Mutational analysis of a nanobody directed at an LSM domain protein

The target is an LSM domain protein from Bacillales, possibly a single domain of a longer chain. Its binding site consists mainly of strands and loops, with hydrophobic side chains flanked by acidic ones.

Target sequence: MGLWKYVQKRVQIVFNDGTVLEGFVHDYIDQEDTDFDYDEIIFTPDGGNMIAVGEDEIKQIHSI

Starting nanobody: QVQLVETGGGLVQAGGSLRLSCAASGRPISLYPMAWFRQAPGTEREFVALITTDGSTEYADSVKGRFVISRDNDKNMAYLQMNSLKSEDTAIYYCGAASYYSEDALIRADTYRYWGQGTQVTVSS

Here is the predicted structure of the unmutated complex.
């Protein structure tokens, strides 16, 4: 999914359950070479607190 | 790289109480939903309690009214207060942290990517 390219960008995320959030991506966390299934982003949804979001929870992401 | 370490397990008589602690390092736990699961020999990990980043909580039916999950983001700690313990509560208790949720996924063990090594709780009659 190439999550690193969204760092410092405003995005829309569609989650696997259909939830849609807009907000700002602060950082990207690459998992160790221990064969984790996904990377993470540090994301602040509009009106919410900063959270970690795993790649495996993201159905779609795009810059807005 | 979130590391989790559980403490506070031990031997306790039925009707007693224990408080488990989960110390986190590497990342602030404010970023993650946190949960406790437990595993008795020959079983899969069973959901016990969760607490979201907003502080909302959910419990397995078998522990409702007896167990209380909490978090202290400033100390990077999560806790499980266990009251009115029963012999069926005997298990290894694991602290887990998940990346962001789908609503029905946080009660599933395979949603949690970061785990501690576990702490044994033994309830004697």
């Amino acid at each position: 999914m190439g999550l690193w390219k969204y760092v410092q960008k405003r995005v829309q995320i569609v989650f696997n359950d259909g939830t849609v959030l807009e907000g700002f991506v602060h950082d990207y966390i690459d998992q160790e070479d221990t064969d984790f299934d996904y990377d993470e982003i540090i994301f602040t949804p509009d009106g919410g607190n900063m959270i970690a979001v795993g790649e495996d929870e993201i159905k779609q992401i795009h810059s807005i | 790289q979130v590391q989790l370490v559980e403490t506070g397990g031990g031997l306790v008589q039925a009707g007693g109480s224990l408080r488990l602690s989960c110390a986190a390092s590497g990342r602030p736990i404010s970023l993650y939903p946190m949960a406790w699961f437990r595993q008795a020999p020959g079983t899969e990990r069973e959901f016990v309690a969760l607490i979201t980043t907003d502080g909302s909580t959910e419990y397995a039916d078998s522990v409702k009214g007896r167990f209380v999950i909490s978090r202290d983001n400033d100390k990077n700690m999560a806790y499980l207060q266990m009251n009115s313990l029963k012999s069926e509560d005997t298990a290894i208790y694991y602290c887990g942290a998940a990346s962001y949720y789908s609503e029905d996924a946080l009660i599933r063990a395979d949603t949690y990517r970061y785990w501690g090594q576990g702490t044994q709780v033994t309830v004697s009659s």

Numbering runs sequentially along each chain, without an antibody scheme. All structures and binding changes described here are computational predictions, not observations. The nanobody initially engages the site through CDR1 (notably Leu31 and Tyr32), CDR2 (Thr53) and CDR3 (notably Ser99, Tyr100, Arg113 and Tyr114). Mutations always refer to the nanobody, and each mutant is built on and compared with the best design so far, the current lead.

Relative to the starting design, Leu31Thr/Tyr101Leu seems to strongly disfavor complex formation. Leu31 packs against target Ile42, Met50 and Ile51 and forms a backbone hydrogen bond with Ala52, whereas Tyr101 only grazes Glu57. The mutant cannot be placed reliably, perhaps because small, polar threonine covers the hydrophobic patch poorly.

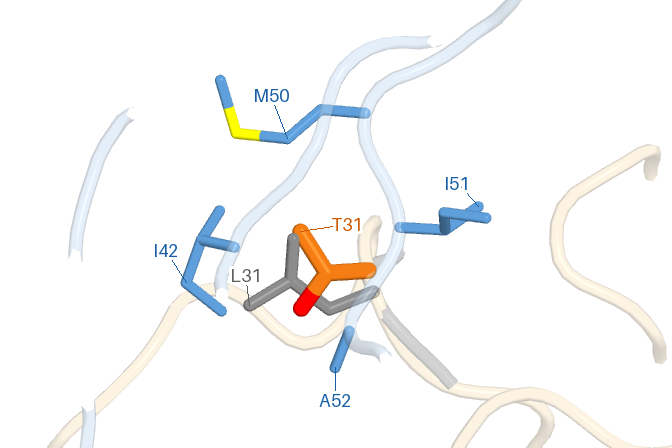
Leu31Thr near target Ile42, Met50, Ile51 and Ala52, with the old side chain gray, the new orange and target residues blue. These views use one predicted model apiece and draw its polar contacts as dashes; some don't hold up in repeat predictions, and the text doesn't count them.

After Leu31Thr/Ser99Thr/Tyr114Gln, the nanobody likely binds far more loosely, again without a credible pose. Besides repeating the threonine at 31, this mutant alters Ser99 and Tyr114, both hydrogen-bonded to target Glu40, so no single cause can be assigned.

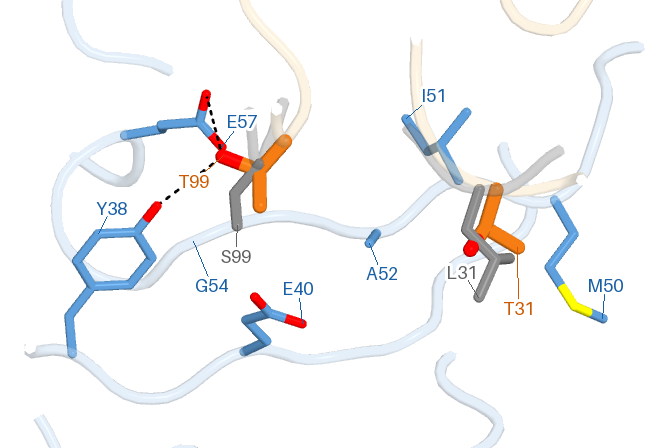
Ser99Thr and Leu31Thr near target Glu40, Met50 and Ala52.

Against the current lead, Ser99Leu/Tyr101Ser/Arg113Gln likely loses heavily on binding. No dependable pose emerges, but leucine cannot reproduce the Ser99 hydrogen bond to target Glu40, nor glutamine the Arg113 salt bridge to Asp56.

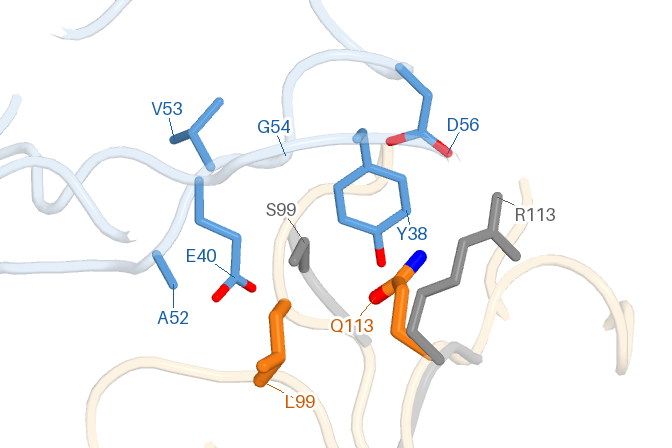
Ser99Leu and Arg113Gln, laid onto the earlier pose, near target Tyr38, Glu40 and Asp56.

One would expect the Leu31Pro/Tyr101Lys/Glu103Ile mutant to bind more tightly than the current lead. Pro31 retains the contacts of leucine and also packs against target Ala52, while Lys101 forms salt bridges with Asp56 and Glu57. Ile103, like the glutamate before it, makes no stable contact. A stiffer CDR1 and better charge complementarity may outweigh the contacts lost at Ser99, Tyr100 and Ser102. This mutant becomes the current lead.

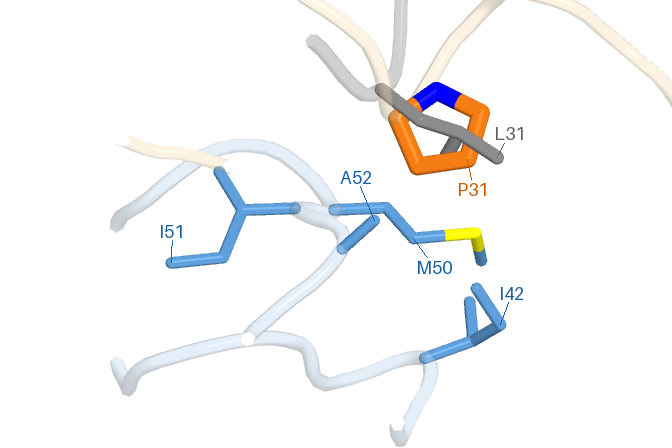
Leu31Pro near target Ile42, Met50, Ile51 and Ala52.

Once Thr52Lys/Tyr100Arg/Lys101Tyr is made, the predicted interaction is undermined. Arg100 reaches target Asp56 but gives up the packing on Ile51 and the backbone hydrogen bond to Ala52. Tyr101 exchanges the lysine's salt bridges for packing on Phe15 and Thr19, and CDR2 position 52 stays out of contact. These exchanges appear not to repay what is lost.

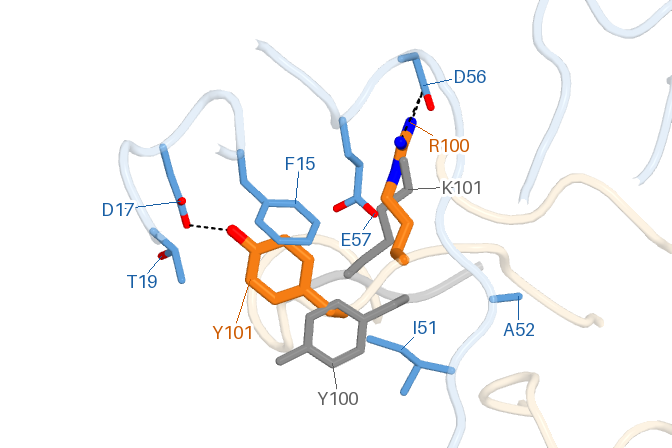
Lys101Tyr and Tyr100Arg near target Phe15, Ile51, Asp56 and Glu57.

Binding-wise, the Tyr100Phe/Tyr112Phe mutant is predicted to be essentially unchanged. Phe100 keeps the contacts with target Ile51 and Ala52, and position 112 still only brushes Phe36. Both hydroxyls thus seem dispensable, although the current lead is retained.

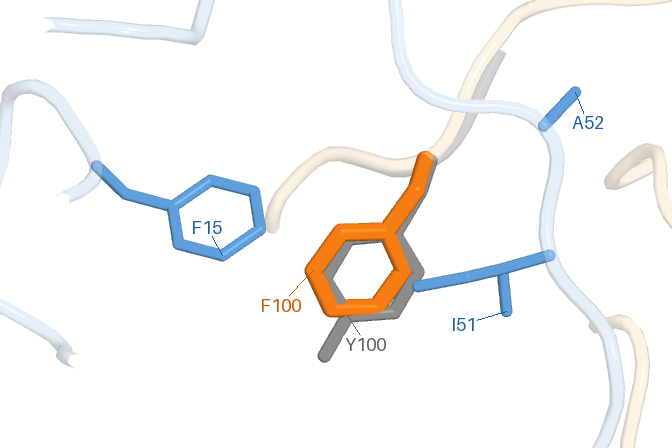
Tyr100Phe near target Phe15, Ile51 and Ala52.

Relative to the current lead, Tyr32Ala/Tyr100Pro seems to weigh heavily against complex formation, leaving no reliable pose. Alanine cannot supply the Tyr32 hydrogen bond to target Glu40, and proline, lacking an amide hydrogen, may disrupt backbone pairing with Ala52.

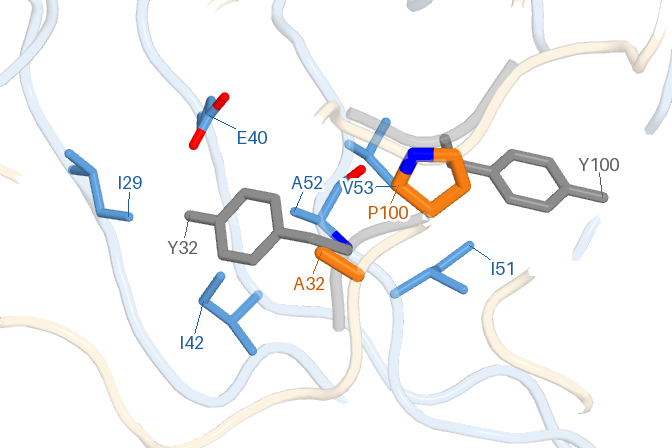
Tyr100Pro and Tyr32Ala, laid onto the earlier pose, near target Glu40, Ile51 and Ala52.

After Pro31Leu/Tyr32Phe/Asp54Phe, binding is likely much looser, and the placement is again uncertain. Leu31 was compatible with the starting pose and Asp54 merely skims target Asn49, so suspicion falls on the lost Tyr32 hydroxyl that bonded to Glu40, though it is not tested alone.

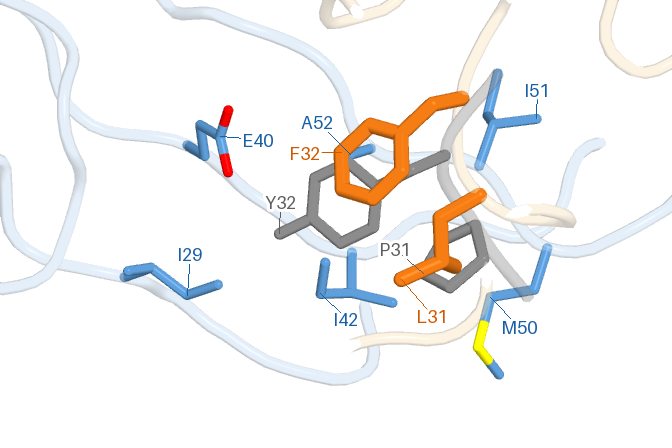
Pro31Leu and Tyr32Phe near target Glu40, Ile42 and Ala52.

Against the current lead, Ala105Arg/Tyr114Arg likely wins on binding. Position 105, previously out of contact, gains a salt bridge to target Glu57. Arg114 turns a marginal contact into packing on Phe36 and a salt bridge to Glu40, while Arg113 releases Glu40 and Tyr38. Positive charge plausibly suits this acidic surface, and both arginines are carried forward.

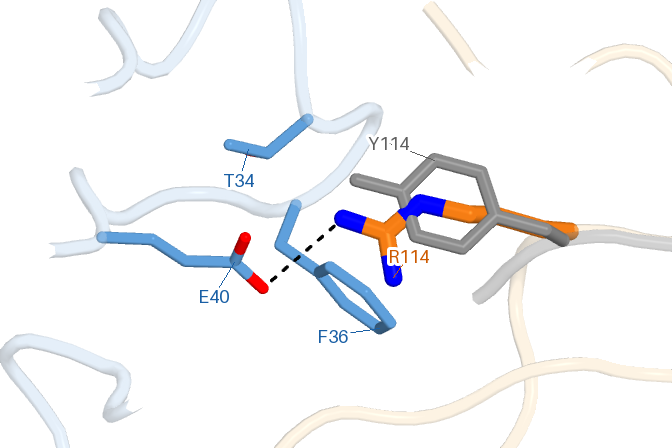
Tyr114Arg near target Thr34, Phe36 and Glu40.

One would expect Pro31Leu/Glu58Tyr/Lys101Tyr to bind far more weakly than the current lead. Leu31 loses the packing on target Ala52, and Tyr101 trades the salt bridges to Asp56 and Glu57 for contacts that include Phe15 and Thr19. CDR2 position 58 remains away from the interface, which points to the reversions as the probable cause.

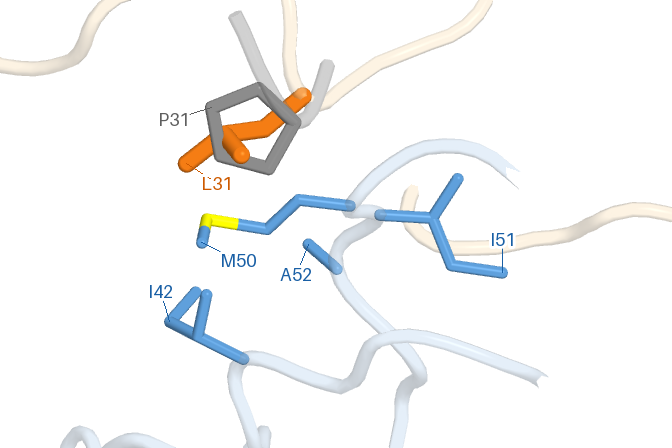
Pro31Leu near target Ile42, Met50, Ile51 and Ala52.

With Lys101Tyr/Ser102Arg/Arg114Tyr, the modelled interaction is severely undermined. The salt bridges of Lys101 disappear, Arg105 leaves target Glu57, and Tyr114 offers Glu40 only a hydrogen bond. Arg113 regains Asp56, but Arg102 finds no partner, suggesting that the placement of charge matters.

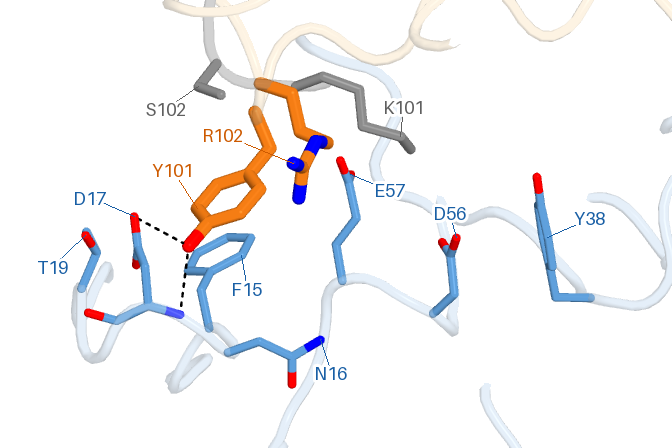
Lys101Tyr and Ser102Arg near target Phe15, Asp17, Asp56 and Glu57.

In predicted binding, the Pro31Val/Ser99Gly/Arg113Asn mutant is greatly impaired. Val31 preserves the proline's contacts, and Asn113 stays on target Phe36 and bonds to Tyr38. Gly99, however, loses the serine's hydrogen bond to Tyr38 and most of its packing on Ala52. The contacts hardly account for so large an effect; greater loop flexibility may contribute.

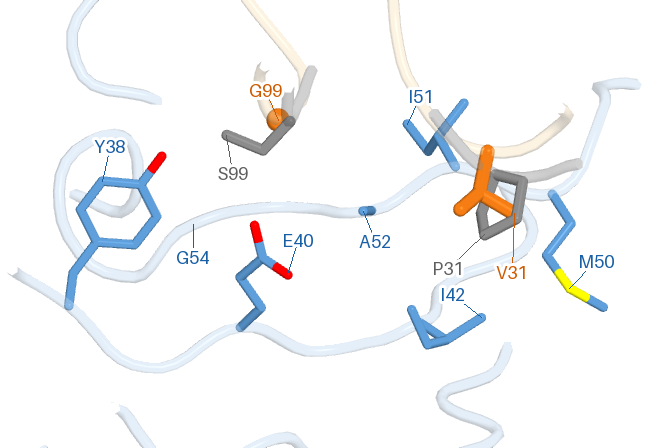
Pro31Val and Ser99Gly near target Tyr38, Ile42 and Ala52.

Relative to the current lead, Ser99His/Arg113Phe seems to disfavor association. His99 adds contacts with target Phe36 and Glu40, and Phe113 packs on Phe36 as arginine did. The contacts do not explain the decline, though crowding or lost positive charge might.

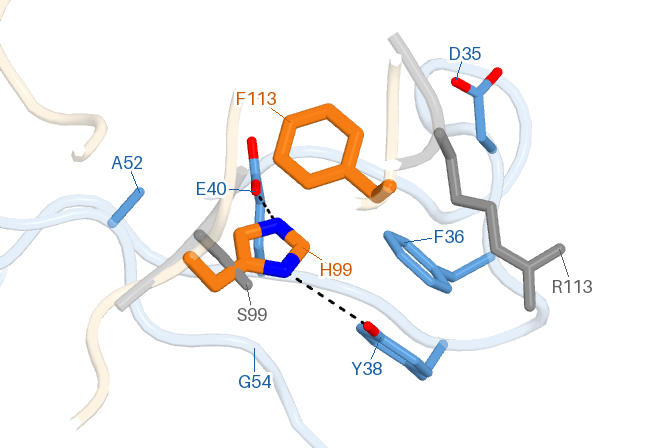
Ser99His and Arg113Phe near target Phe36, Tyr38 and Glu40.

After Thr53Tyr/Arg114His, the nanobody likely binds much more loosely. Tyr53 keeps target Ile51 and adds Asn49. His114 stays on Phe36 but replaces the Glu40 salt bridge with a hydrogen bond to the Thr34 backbone, probably a poor exchange for a shorter, largely neutral side chain.

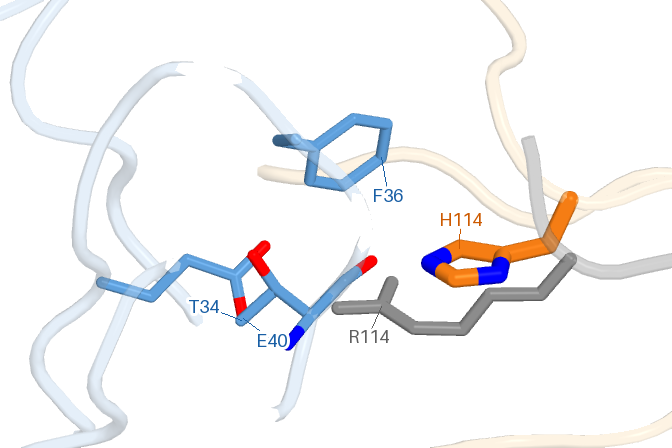
Arg114His near target Thr34, Phe36 and Glu40.

Against the current lead, Tyr100Glu/Lys101Arg likely loses on binding. Glu100 abandons target Phe15, Ile51 and Val53 and the Ala52 backbone bond, and lies near the like-charged Glu57. Arg101 swings toward Asp17, and neither it nor Arg105 retains a salt bridge to Glu57. An acid appears ill suited to this position.

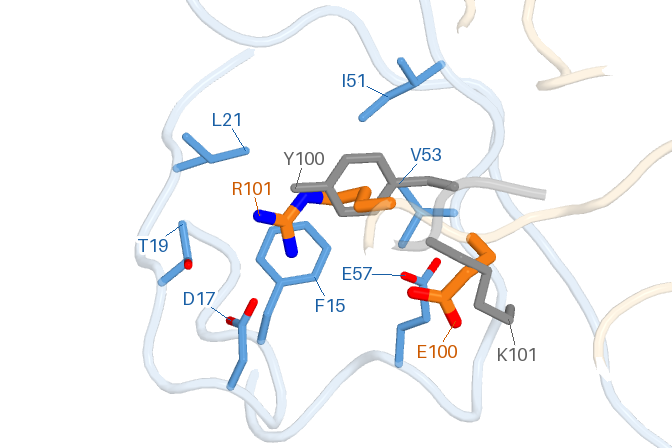
Lys101Arg and Tyr100Glu near target Phe15, Asp17, Ile51 and Glu57.

One would expect Ser30Gly/Ser99Asp/Tyr100Asn to bind more weakly than the current lead. Asp99 keeps the hydrogen bond to target Tyr38 but is probably repelled by Glu40 and Asp56. Asn100 holds Ile51 and Ala52 yet no longer covers Phe15 or Val53, and position 30 remains peripheral.

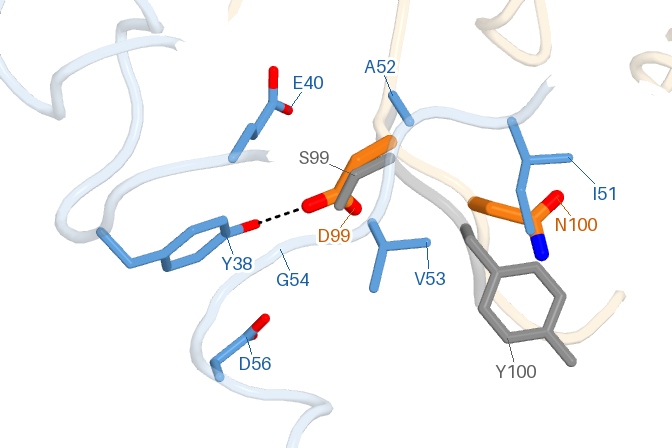
Ser99Asp and Tyr100Asn near target Glu40, Ile51 and Asp56.

Once Pro33Ala/Ile107Leu/Thr111Gly is made, the predicted interaction is strengthened. None of the new residues contacts the target steadily, and of the old ones only Thr111 grazed Phe36. Ser99 even loses its bond to target Tyr38, and Lys101 its Asp56 salt bridge and Glu57 packing. The gain is unexplained by contacts and may reflect loop conformation. All three mutations enter the current lead.

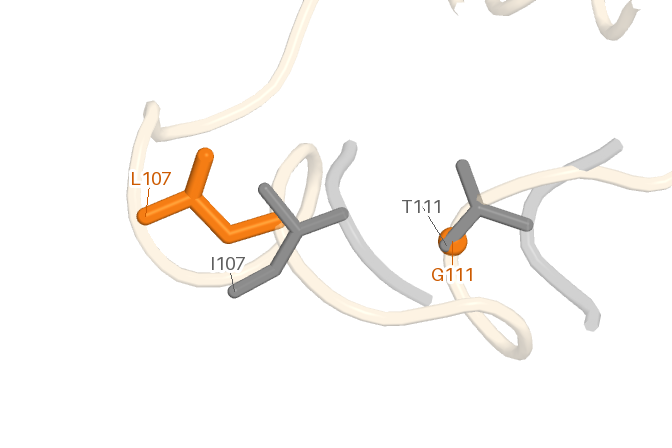
Thr111Gly and Ile107Leu, with no target residue close enough to be drawn.

Binding-wise, the Arg27Tyr/Asp54Asn/Ser99Arg mutant is predicted to be greatly impaired. Tyr27 in CDR1 adds contacts with target Asp27 and Ile42, Asn54 stays marginal, and Arg99 forms salt bridges with Glu40 and Asp56. These apparent gains leave the result unexplained, although arginine may be too bulky for position 99.

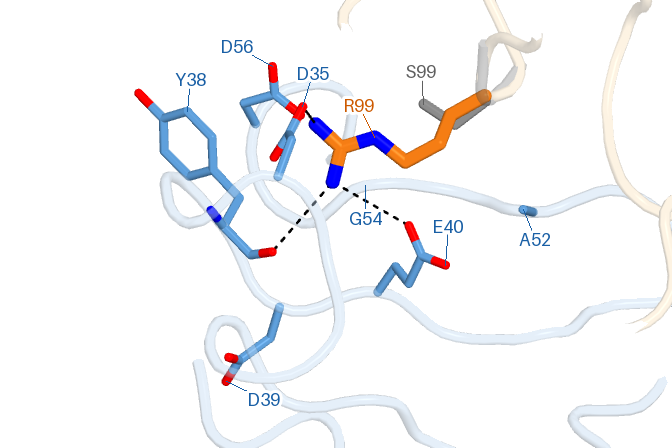
Ser99Arg near target Glu40, Ala52 and Asp56.

Relative to the current lead, Asp54Gly/Tyr100Arg/Arg113Ser seems to disfavor complex formation. Arg100 keeps the tyrosine's contacts and adds a salt bridge to target Asp17, while Gly54 and Ser113 contact the target much as their predecessors did. Arg114, however, shifts from Glu40 to Asp35, which may account for the loss.

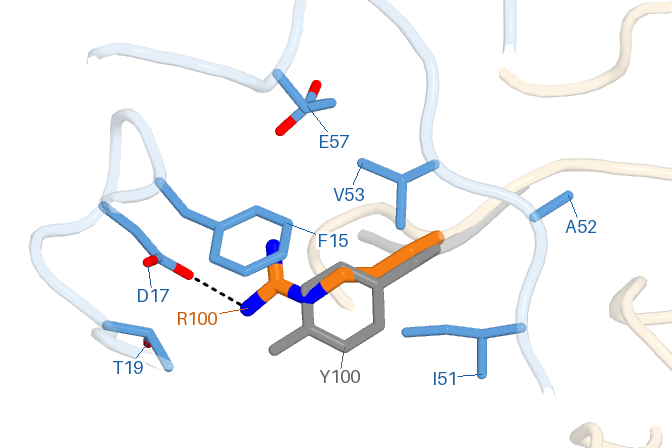
Tyr100Arg near target Phe15, Asp17, Ile51 and Ala52.

The best design overall is Leu31Pro/Pro33Ala/Tyr101Lys/Glu103Ile/Ala105Arg/Ile107Leu/Thr111Gly/Tyr114Arg. It is predicted to bind far better than the starting nanobody, with moderate confidence in the modelled interface.

Final nanobody: QVQLVETGGGLVQAGGSLRLSCAASGRPISPYAMAWFRQAPGTEREFVALITTDGSTEYADSVKGRFVISRDNDKNMAYLQMNSLKSEDTAIYYCGAASYKSIDRLLRADGYRRWGQGTQVTVSS

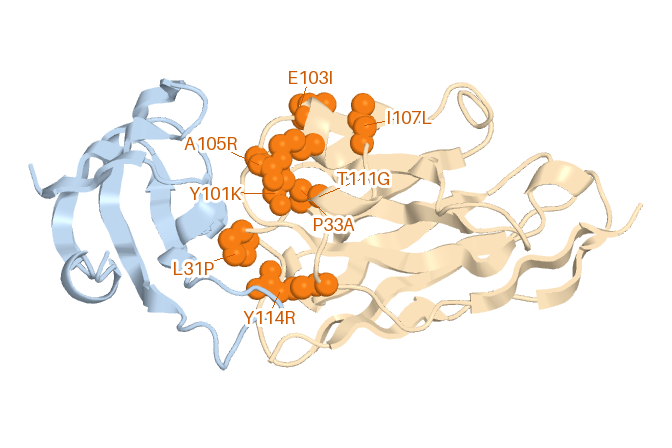
The final complex, with the target pale blue, the nanobody pale orange and side chains that differ from the start as orange spheres.

The predictions favor a binder that pairs with the backbone of target Ala52 from positions 31 and 100 and covers the hydrophobic surface around it. Proline suits position 31, against target Ile42, Met50 and Ile51, and an aromatic ring suits position 100, against Phe15 and Ile51. Tyr32 supplies a hydrogen bond to target Glu40, Arg27 and Thr53 add packing, and position 99 is best left as a small serine. At the acidic margins, the predictions favor Arg105 toward target Glu57 and Arg114 toward Glu40, with Arg113 on Phe36. Lysine is also preferred at 101, although its contacts fade in the final model. They argue against acids at 99 or 100, bulk at 99, loss of the Tyr32 hydroxyl and removal of charge from 101, 113 or 114. Because mutations were always combined, these preferences remain inferences, and additional contacts alone do not ensure better predicted binding.